The starting design was a 121-residue nanobody (VHH) modelled against a bacterial GIY-YIG domain-containing protein, with all three CDRs at the interface. The structures and binding effects described here were computed rather than measured. Residues are numbered sequentially along each chain, not by an antibody scheme.

Target sequence: MKVFVYIVKCVDNSLYTGISKNLKNRLWQHNNSKLVAKSLRGKLPVVLVYSETHKTMGEALKRESEIKSWRREKKLKLINSLH

Starting nanobody: QVQLQESGGGLVQPGGSLRLSCAASGFPFKKYNMYWVRQAPEKGLEWVSTIDSKMGFTYYADSVKGRFTVSRDNAKNTLYLQMNSLKPEDAAQYYCAKDNFYSRKLEYDYRGQGTQVTVSS

Co-folded model of the target and the binder:
Amino acid sequence: MKVFVYIVKCVDNSLYTGISKNLKNRLWQHNNSKLVAKSLRGKLPVVLVYSETHKTMGEALKRESEIKSWRREKKLKLINSLH
Amino acid sequence: QVQLQESGGGLVQPGGSLRLSCAASGFPFKKYNMYWVRQAPEKGLEWVSTIDSKMGFTYYADSVKGRFTVSRDNAKNTLYLQMNSLKPEDAAQYYCAKDNFYSRKLEYDYRGQGTQVTVSS
């Protein structure tokens, strides 16, 4: 099983962390449908800036919670570590 | 150092088409999200389009959806914007830009000199 933990950048440069088994479909939902995360309404479009995969939903949820707890600067270090 | 050079602008009639190019150097182009922004006289920068580096997803401002297509060629370190069905309100100086996560607002620190698009009325 493959579960994505991802970060998107909003139009106001804020960062949002999410989880999905189908990243392409989830990003489409955020930008094009009523299934957008509530906190992202008014901040569209969102652009993918980071993703990682996990083998189980439990591992992905733990990682998502960890990343969500970080200050912006730490999230940026994670995003920039790929460059 | 980061260098971006836009080209392909010009004068067209309403309904016409142009293809902009952005030649990039000084950074690992394929690893970065790339943006098109534009500026009309006496106006601020307006975001036009983005293409991400991770999945190749494309994103567009509502004002250009269905008319503009962003693409990239990572082998040539080049970003493109195909502009169809041009309108007078599309007239602006167009810039490509590299991702910038240092700003707390919509700022594009890494951009070239731009290329002018003029649409006759």

CDR2 lay along a target strand, with Thr50 and Tyr59 against the target's Val47, and Asp52, Lys54 and Met55 around its Leu48. The backbone of Leu48 was hydrogen-bonded to the binder's Asn33 and Tyr59. Nearby, Phe57 rested on the target's helical Lys24 and Leu27, and framework Trp47 met its Pro45. In CDR1, Lys31 and Tyr32 touched the target's terminal His83. In CDR3, Asp99 formed a salt bridge with target Lys9, Phe101 lay against target Val49 and Ile79, and Arg104 sat near the like charge of target Arg72. Each variant was made from, and compared with, the best design so far, here called the working design.

The modelled complex suggested that Lys54→Tyr, in CDR2, left binding about the same. The lysine had touched only target Leu48, whereas the tyrosine also reached Ser51 and Leu82 and hydrogen-bonded to the Ser51 backbone. Elsewhere, the backbone of binder Phe101 gained a bond to target Arg72. These additions brought no evident advantage, and the lysine stayed.

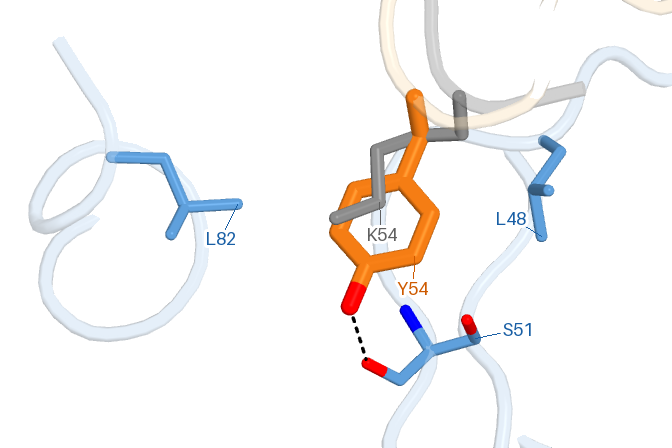
Lys54→Tyr, with the old side chain in gray, the new one in orange, and target Leu48, Ser51 and Leu82 in blue. Only one of the repeated predictions is pictured each time, with dashes for its possible hydrogen bonds; a bond that most other predictions lack is treated as absent in the text.

Thr50→Phe, also in CDR2, weakened predicted binding. The threonine had sat against Val47 of the target strand, and the variant could not be placed on the target with confidence. A phenyl ring may have been too large for the space that the small, branched threonine occupied.

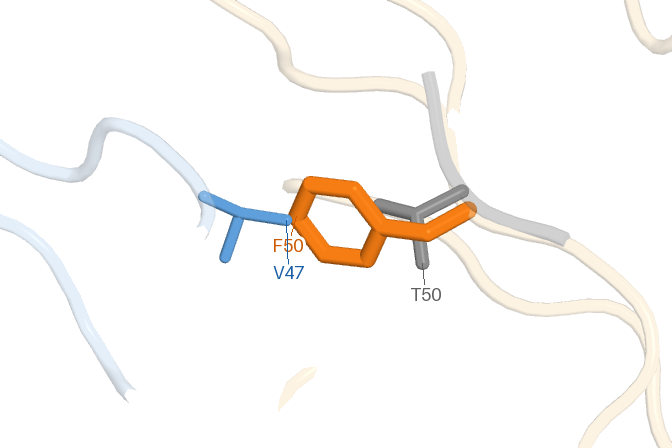
Thr50→Phe beside target Val47.

In the Phe57→Asn design, computed recognition of the target was poorer than in the working design. This CDR2 ring had covered target Lys24 and Leu27. No reliable pose emerged, but a short amide would plausibly be a poor partner for a leucine and the aliphatic stem of a lysine.

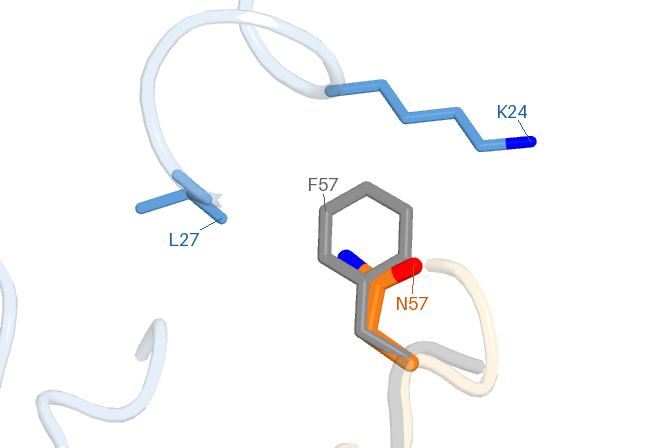
Phe57→Asn laid onto the earlier design's pose, with target Lys24 and Leu27.

With Asp52→Leu in CDR2, the binder's hold was expected to loosen. The aspartate had lain against target Leu48, which might have seemed a natural partner for another leucine, yet the variant had no well-defined position. The original contact did not explain the preference for aspartate.

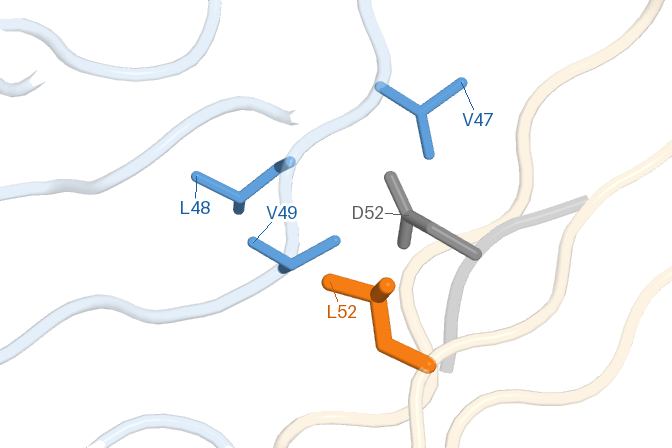
Asp52→Leu with target Val47, Leu48 and Val49.

Predicted binding decreased for Tyr32→Ile/Asp52→Asn. These changes removed a CDR1 ring from beside target His83 and a CDR2 charge from beside target Leu48. The resulting complex was uncertain, and the loss could not be assigned to either change alone.

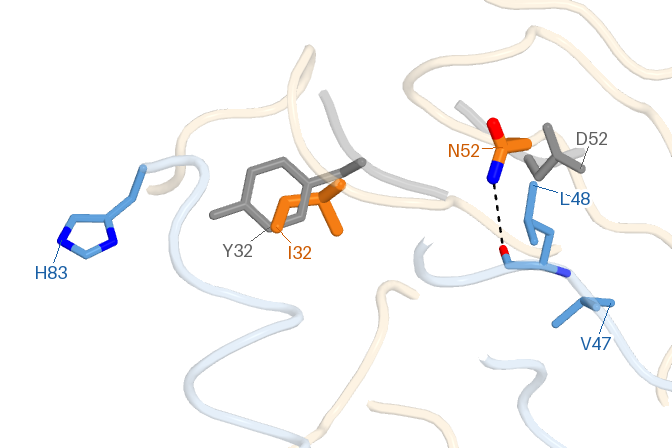
Tyr32→Ile/Asp52→Asn with target Val47, Leu48 and His83.

The model indicated that Lys54→Val tightened binding greatly. Where the lysine had met only target Leu48, the valine lay across Leu48, Val49 and Tyr50, and in CDR3, Tyr102 gained contact with target Leu76. A compact, apolar side chain probably suited this hydrophobic stretch of strand better than either a long, charged lysine or a bulky tyrosine. This variant became the working design.

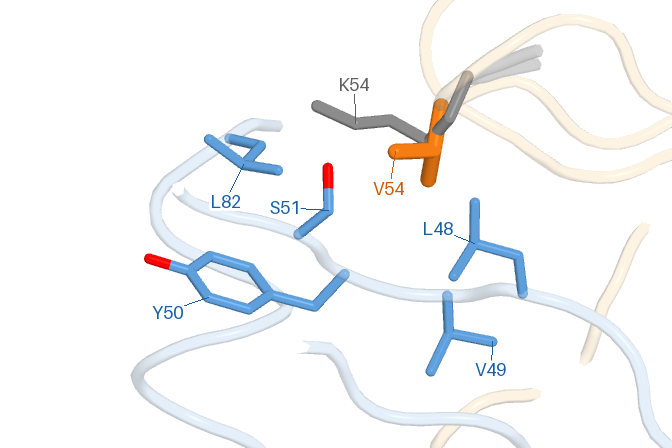
Lys54→Val with the target strand from Leu48 to Ser51, and Leu82.

Tyr59→Ile, in CDR2, was predicted to weaken binding. The isoleucine still touched target Val47 but lacked the tyrosine's hydrogen bond to the Leu48 backbone. That loss was the likely cause, and a new salt bridge between binder Arg104 and target Glu73 apparently did not make up for it.

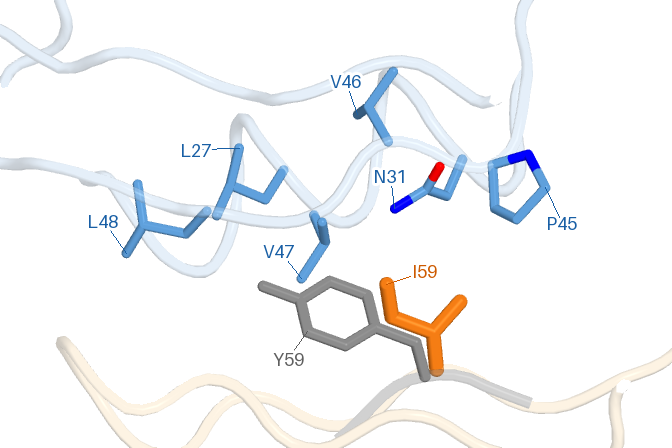
Tyr59→Ile with target Leu27, Asn31 and Pro45 to Leu48.

When Thr50→Phe was made in the design carrying Val54, modelled recognition was far poorer. The threonine's contact with target Val47 again gave way to an unreliable pose. The agreement between the two backgrounds supported the inference that this position had little room for a ring.

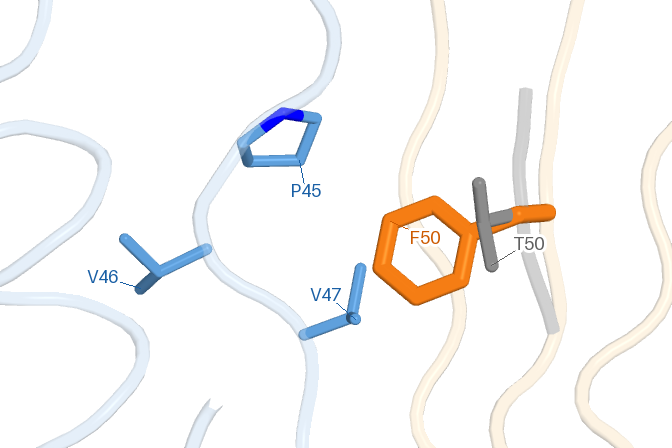
Thr50→Phe with target Pro45, Val46 and Val47.

With Lys105→Ser in CDR3, the predicted hold on the target loosened. The lysine had only grazed target Asn13 in the working design, whereas the serine bonded to it through its own backbone. The contacts therefore did not account for the result, and the lysine was retained.

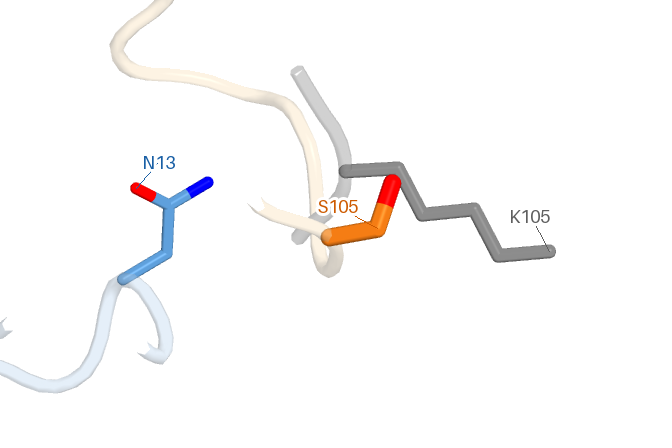
Lys105→Ser beside target Asn13.

Computed affinity fell sharply for Val54→Gln. The glutamine kept contact with target Leu48 and Tyr50 and hydrogen-bonded to both the backbone and side chain of Ser51, while binder Met55 reached target Phe4. Contact with Val49 was lost, however. The new bonds may not have repaid the cost of drawing an amide out of water and onto a largely apolar surface.

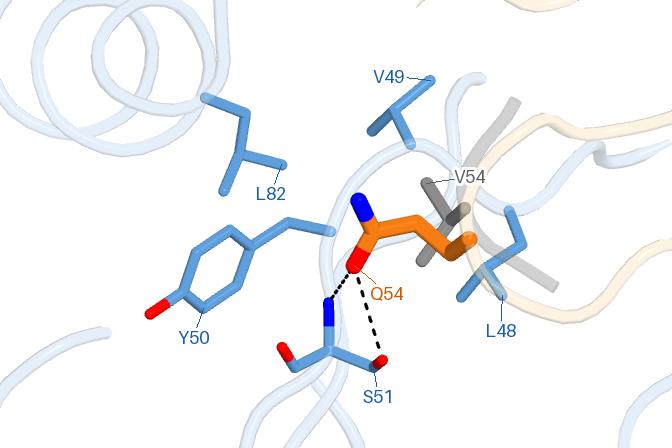
Val54→Gln with target Leu48 to Ser51, and Leu82.

The modelled complex suggested that Tyr35→Val/Val54→Thr loosened binding. In CDR1, a glancing contact between Tyr35 and target Lys9 gave way to no steady contact at all. Thr54 touched target Leu48, Tyr50 and Ser51 but not Val49. Threonine resembles valine in shape, so its polar hydroxyl may have been unfavorable, although the loss of Tyr35 could equally have been responsible.

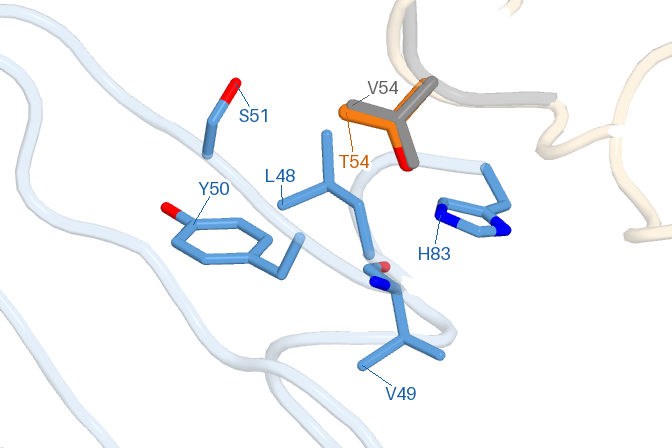
The Val54→Thr change with target Leu48 to Ser51, and His83.

Phe101→Ile, in CDR3, improved predicted binding. In the working design the ring had rested on target Ile79 and His83. The isoleucine instead settled among Lys9 and Val49 of the target's strands and its helical Leu76 and Ile79, with its backbone bonded to Arg72. Hydrogen bonds also appeared from binder Tyr35 to target Lys9 and from the backbone of binder Asn100 to target Asn13. The smaller aliphatic side chain seemed to fit better between strand and helix, and it was carried forward.

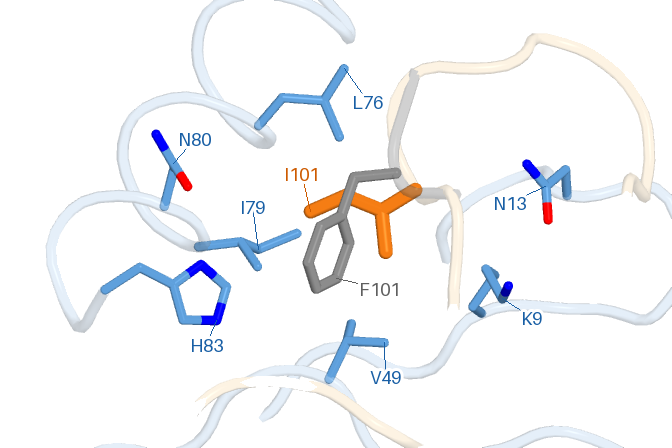
Phe101→Ile among target residues including Lys9, Val49, Leu76, Ile79 and His83.

In the Val54→Phe design, predicted recognition was far poorer than in the working design. The ring preserved the valine's contacts with target Leu48, Val49 and Tyr50 and added Leu82, so no lost contact explained the decline. Hydrophobicity alone appeared insufficient here, with size or shape probably mattering as well.

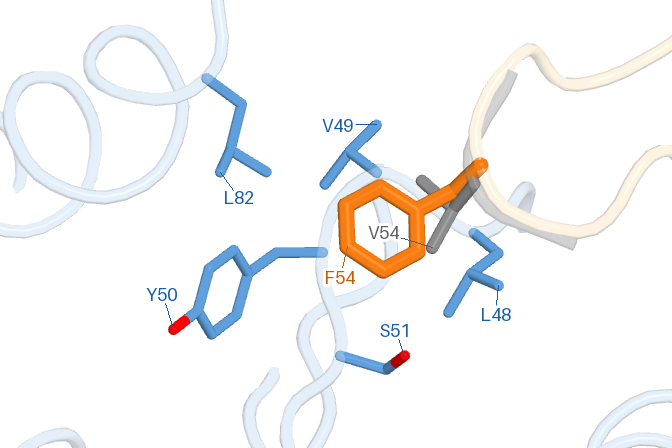
Val54→Phe with target Leu48 to Ser51, and Leu82.

With Ile101→Leu/Glu107→Gly, both in CDR3, the binder's hold was predicted to tighten. The leucine no longer touched target Val49 but kept Lys9, Leu76, Ile79 and the backbone bond to Arg72. Glu107 had made no lasting contact, whereas the glycine's backbone bonded to target Lys9. Elsewhere, binder Lys31 lost contact with target Leu82, and binder Asn100 lost its bond to Asn13. Glycine's flexibility may have let the loop approach Lys9, but neither change was tested alone. Both entered the working design.

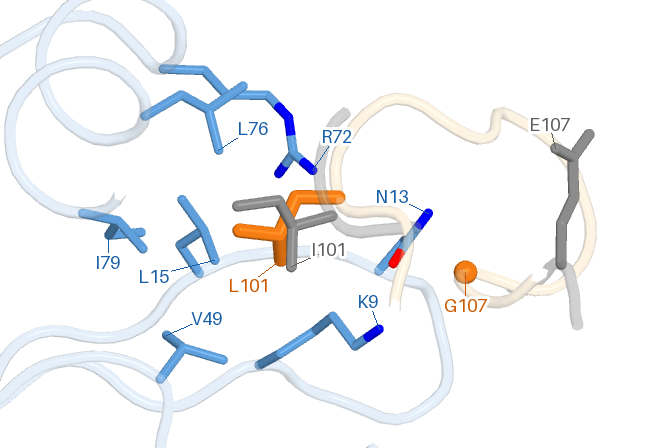
Ile101→Leu/Glu107→Gly with target residues including Lys9, Val49, Arg72, Leu76 and Ile79.

A large decrease in binding was computed for Lys31→Ser/Tyr59→Arg. In CDR1, Lys31 had lain against target His83 and hydrogen-bonded to it, while Tyr59 had touched target Val47 and bonded to the Leu48 backbone. The variant could not be positioned reliably. The earlier result with isoleucine made the loss of Tyr59 a plausible contributor, though its share remained unknown.

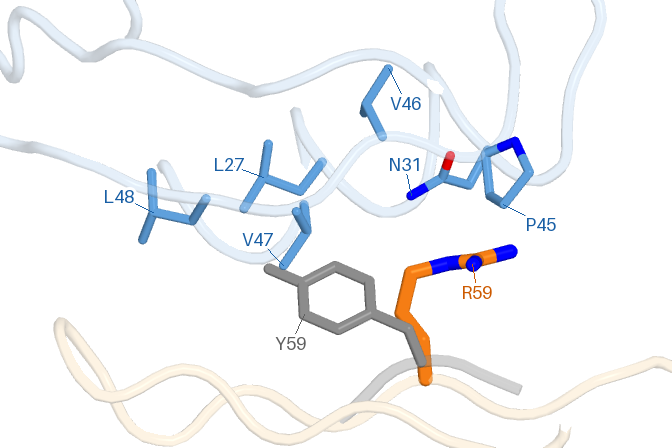
The Tyr59→Arg change with target Leu27, Asn31 and Pro45 to Leu48.

The model indicated that Asp99→Tyr, in CDR3, loosened binding greatly. The aspartate had formed the salt bridge with target Lys9, and no trustworthy pose was obtained after its replacement. A neutral ring could not supply that charge pairing, and its bulk may also have crowded the binder residues gathered around the lysine.

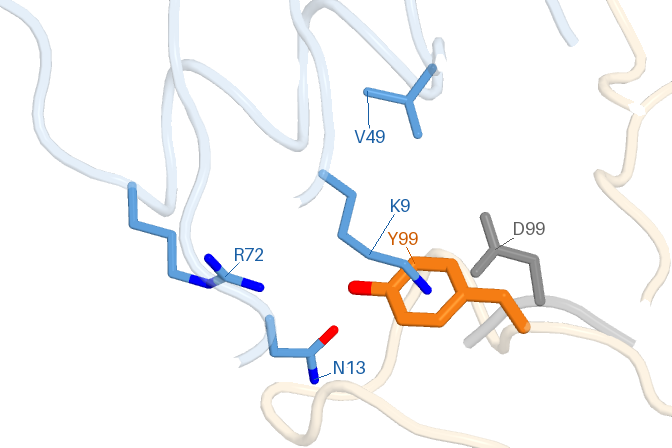
Asp99→Tyr laid onto the earlier design's pose, with target Lys9, Asn13, Val49 and Arg72.

Val54→Tyr greatly weakened predicted binding. Both side chains touched the target strand from Leu48 to Ser51, and binder Met55 gained contact with target Phe4, so the contacts offered no explanation. The result did fit the inferred preference for a compact residue: tyrosine had been roughly equivalent to lysine at this position, and both fell far short of valine.

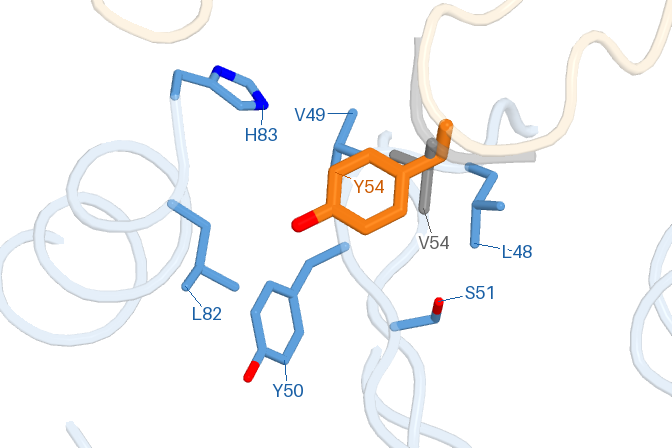
Val54→Tyr with target Leu48 to Ser51, Leu82 and His83.

In the Asn33→Asp/Tyr102→Asn design, computed recognition was far poorer. Asn33 of CDR1 had bonded to the backbone of target Leu48, and Tyr102 of CDR3 had rested on target Leu76 while bonding to Asn80. The variant's placement was uncertain. Aspartate lacks the amide's hydrogen-bond donor and asparagine lacks the ring's reach, so either change could have been responsible.

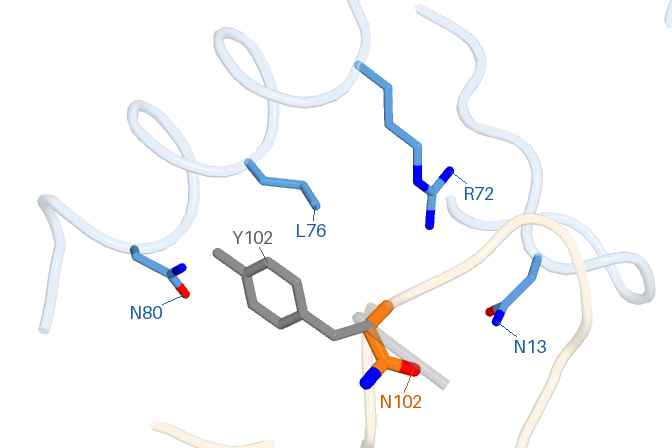
The Tyr102→Asn change laid onto the earlier design's pose, with target Asn13, Arg72, Leu76 and Asn80.

With Asp52→Arg/Tyr59→Trp, the binder's hold was expected to loosen greatly. Both original CDR2 residues had engaged the target strand, Asp52 against Leu48 and Tyr59 at Val47 and the Leu48 backbone. No dependable complex emerged. Added bulk, the reversed charge or the missing tyrosine hydroxyl might each have contributed, and the design did not separate them.

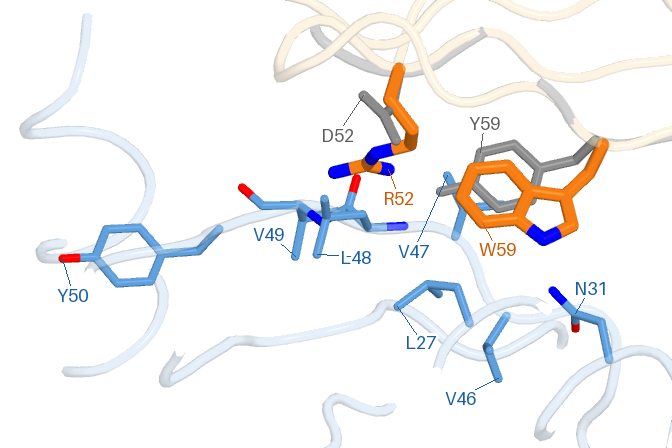
Asp52→Arg/Tyr59→Trp laid onto the earlier design's pose, with target Leu27, Asn31 and Val46 to Tyr50.

The best design of the series was Lys54→Val/Phe101→Leu/Glu107→Gly. It ranked far above the starting nanobody in predicted binding, and its interface was modelled with confidence.

Final nanobody: QVQLQESGGGLVQPGGSLRLSCAASGFPFKKYNMYWVRQAPEKGLEWVSTIDSVMGFTYYADSVKGRFTVSRDNAKNTLYLQMNSLKPEDAAQYYCAKDNLYSRKLGYDYRGQGTQVTVSS

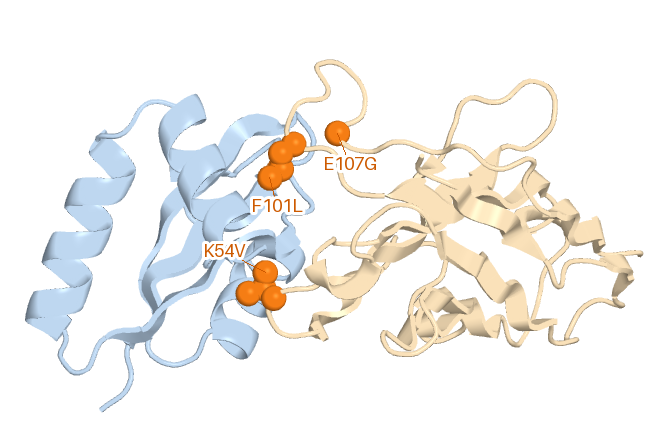
The whole final complex, with the target in pale blue, the binder in pale orange and the side chains that differ from the start as orange spheres.

Taken together, the predictions favored a binder that fitted closely along the target strand from Val47 to Ser51. Binder position 54 was best served by the small, apolar valine, position 50 by threonine rather than a large ring, and position 59 by a tyrosine able to bond to the Leu48 backbone. Aspartate was preferred to leucine at 52, and phenylalanine to asparagine at 57, against the target's helical Leu23, Lys24 and Leu27.

Around target Lys9 and the helical Leu76 and Ile79, the predictions favored an acidic residue at binder position 99 and a branched aliphatic one at 101, with leucine there supported only in combination with Gly107. Lysine was preferred to serine at 105 for reasons that remained unclear. The binder's Lys31, Asn33, Tyr35 and Tyr102 supplied hydrogen bonds that seemed worth preserving, although each was changed only alongside another residue. The choices to avoid were aromatic or long polar side chains at 54, bulk at 50, and loss of the Tyr59 hydrogen bond or the Asp99 salt bridge. Extra contacts alone were a poor guide, since several designs gained them while predicted binding stayed level or fell.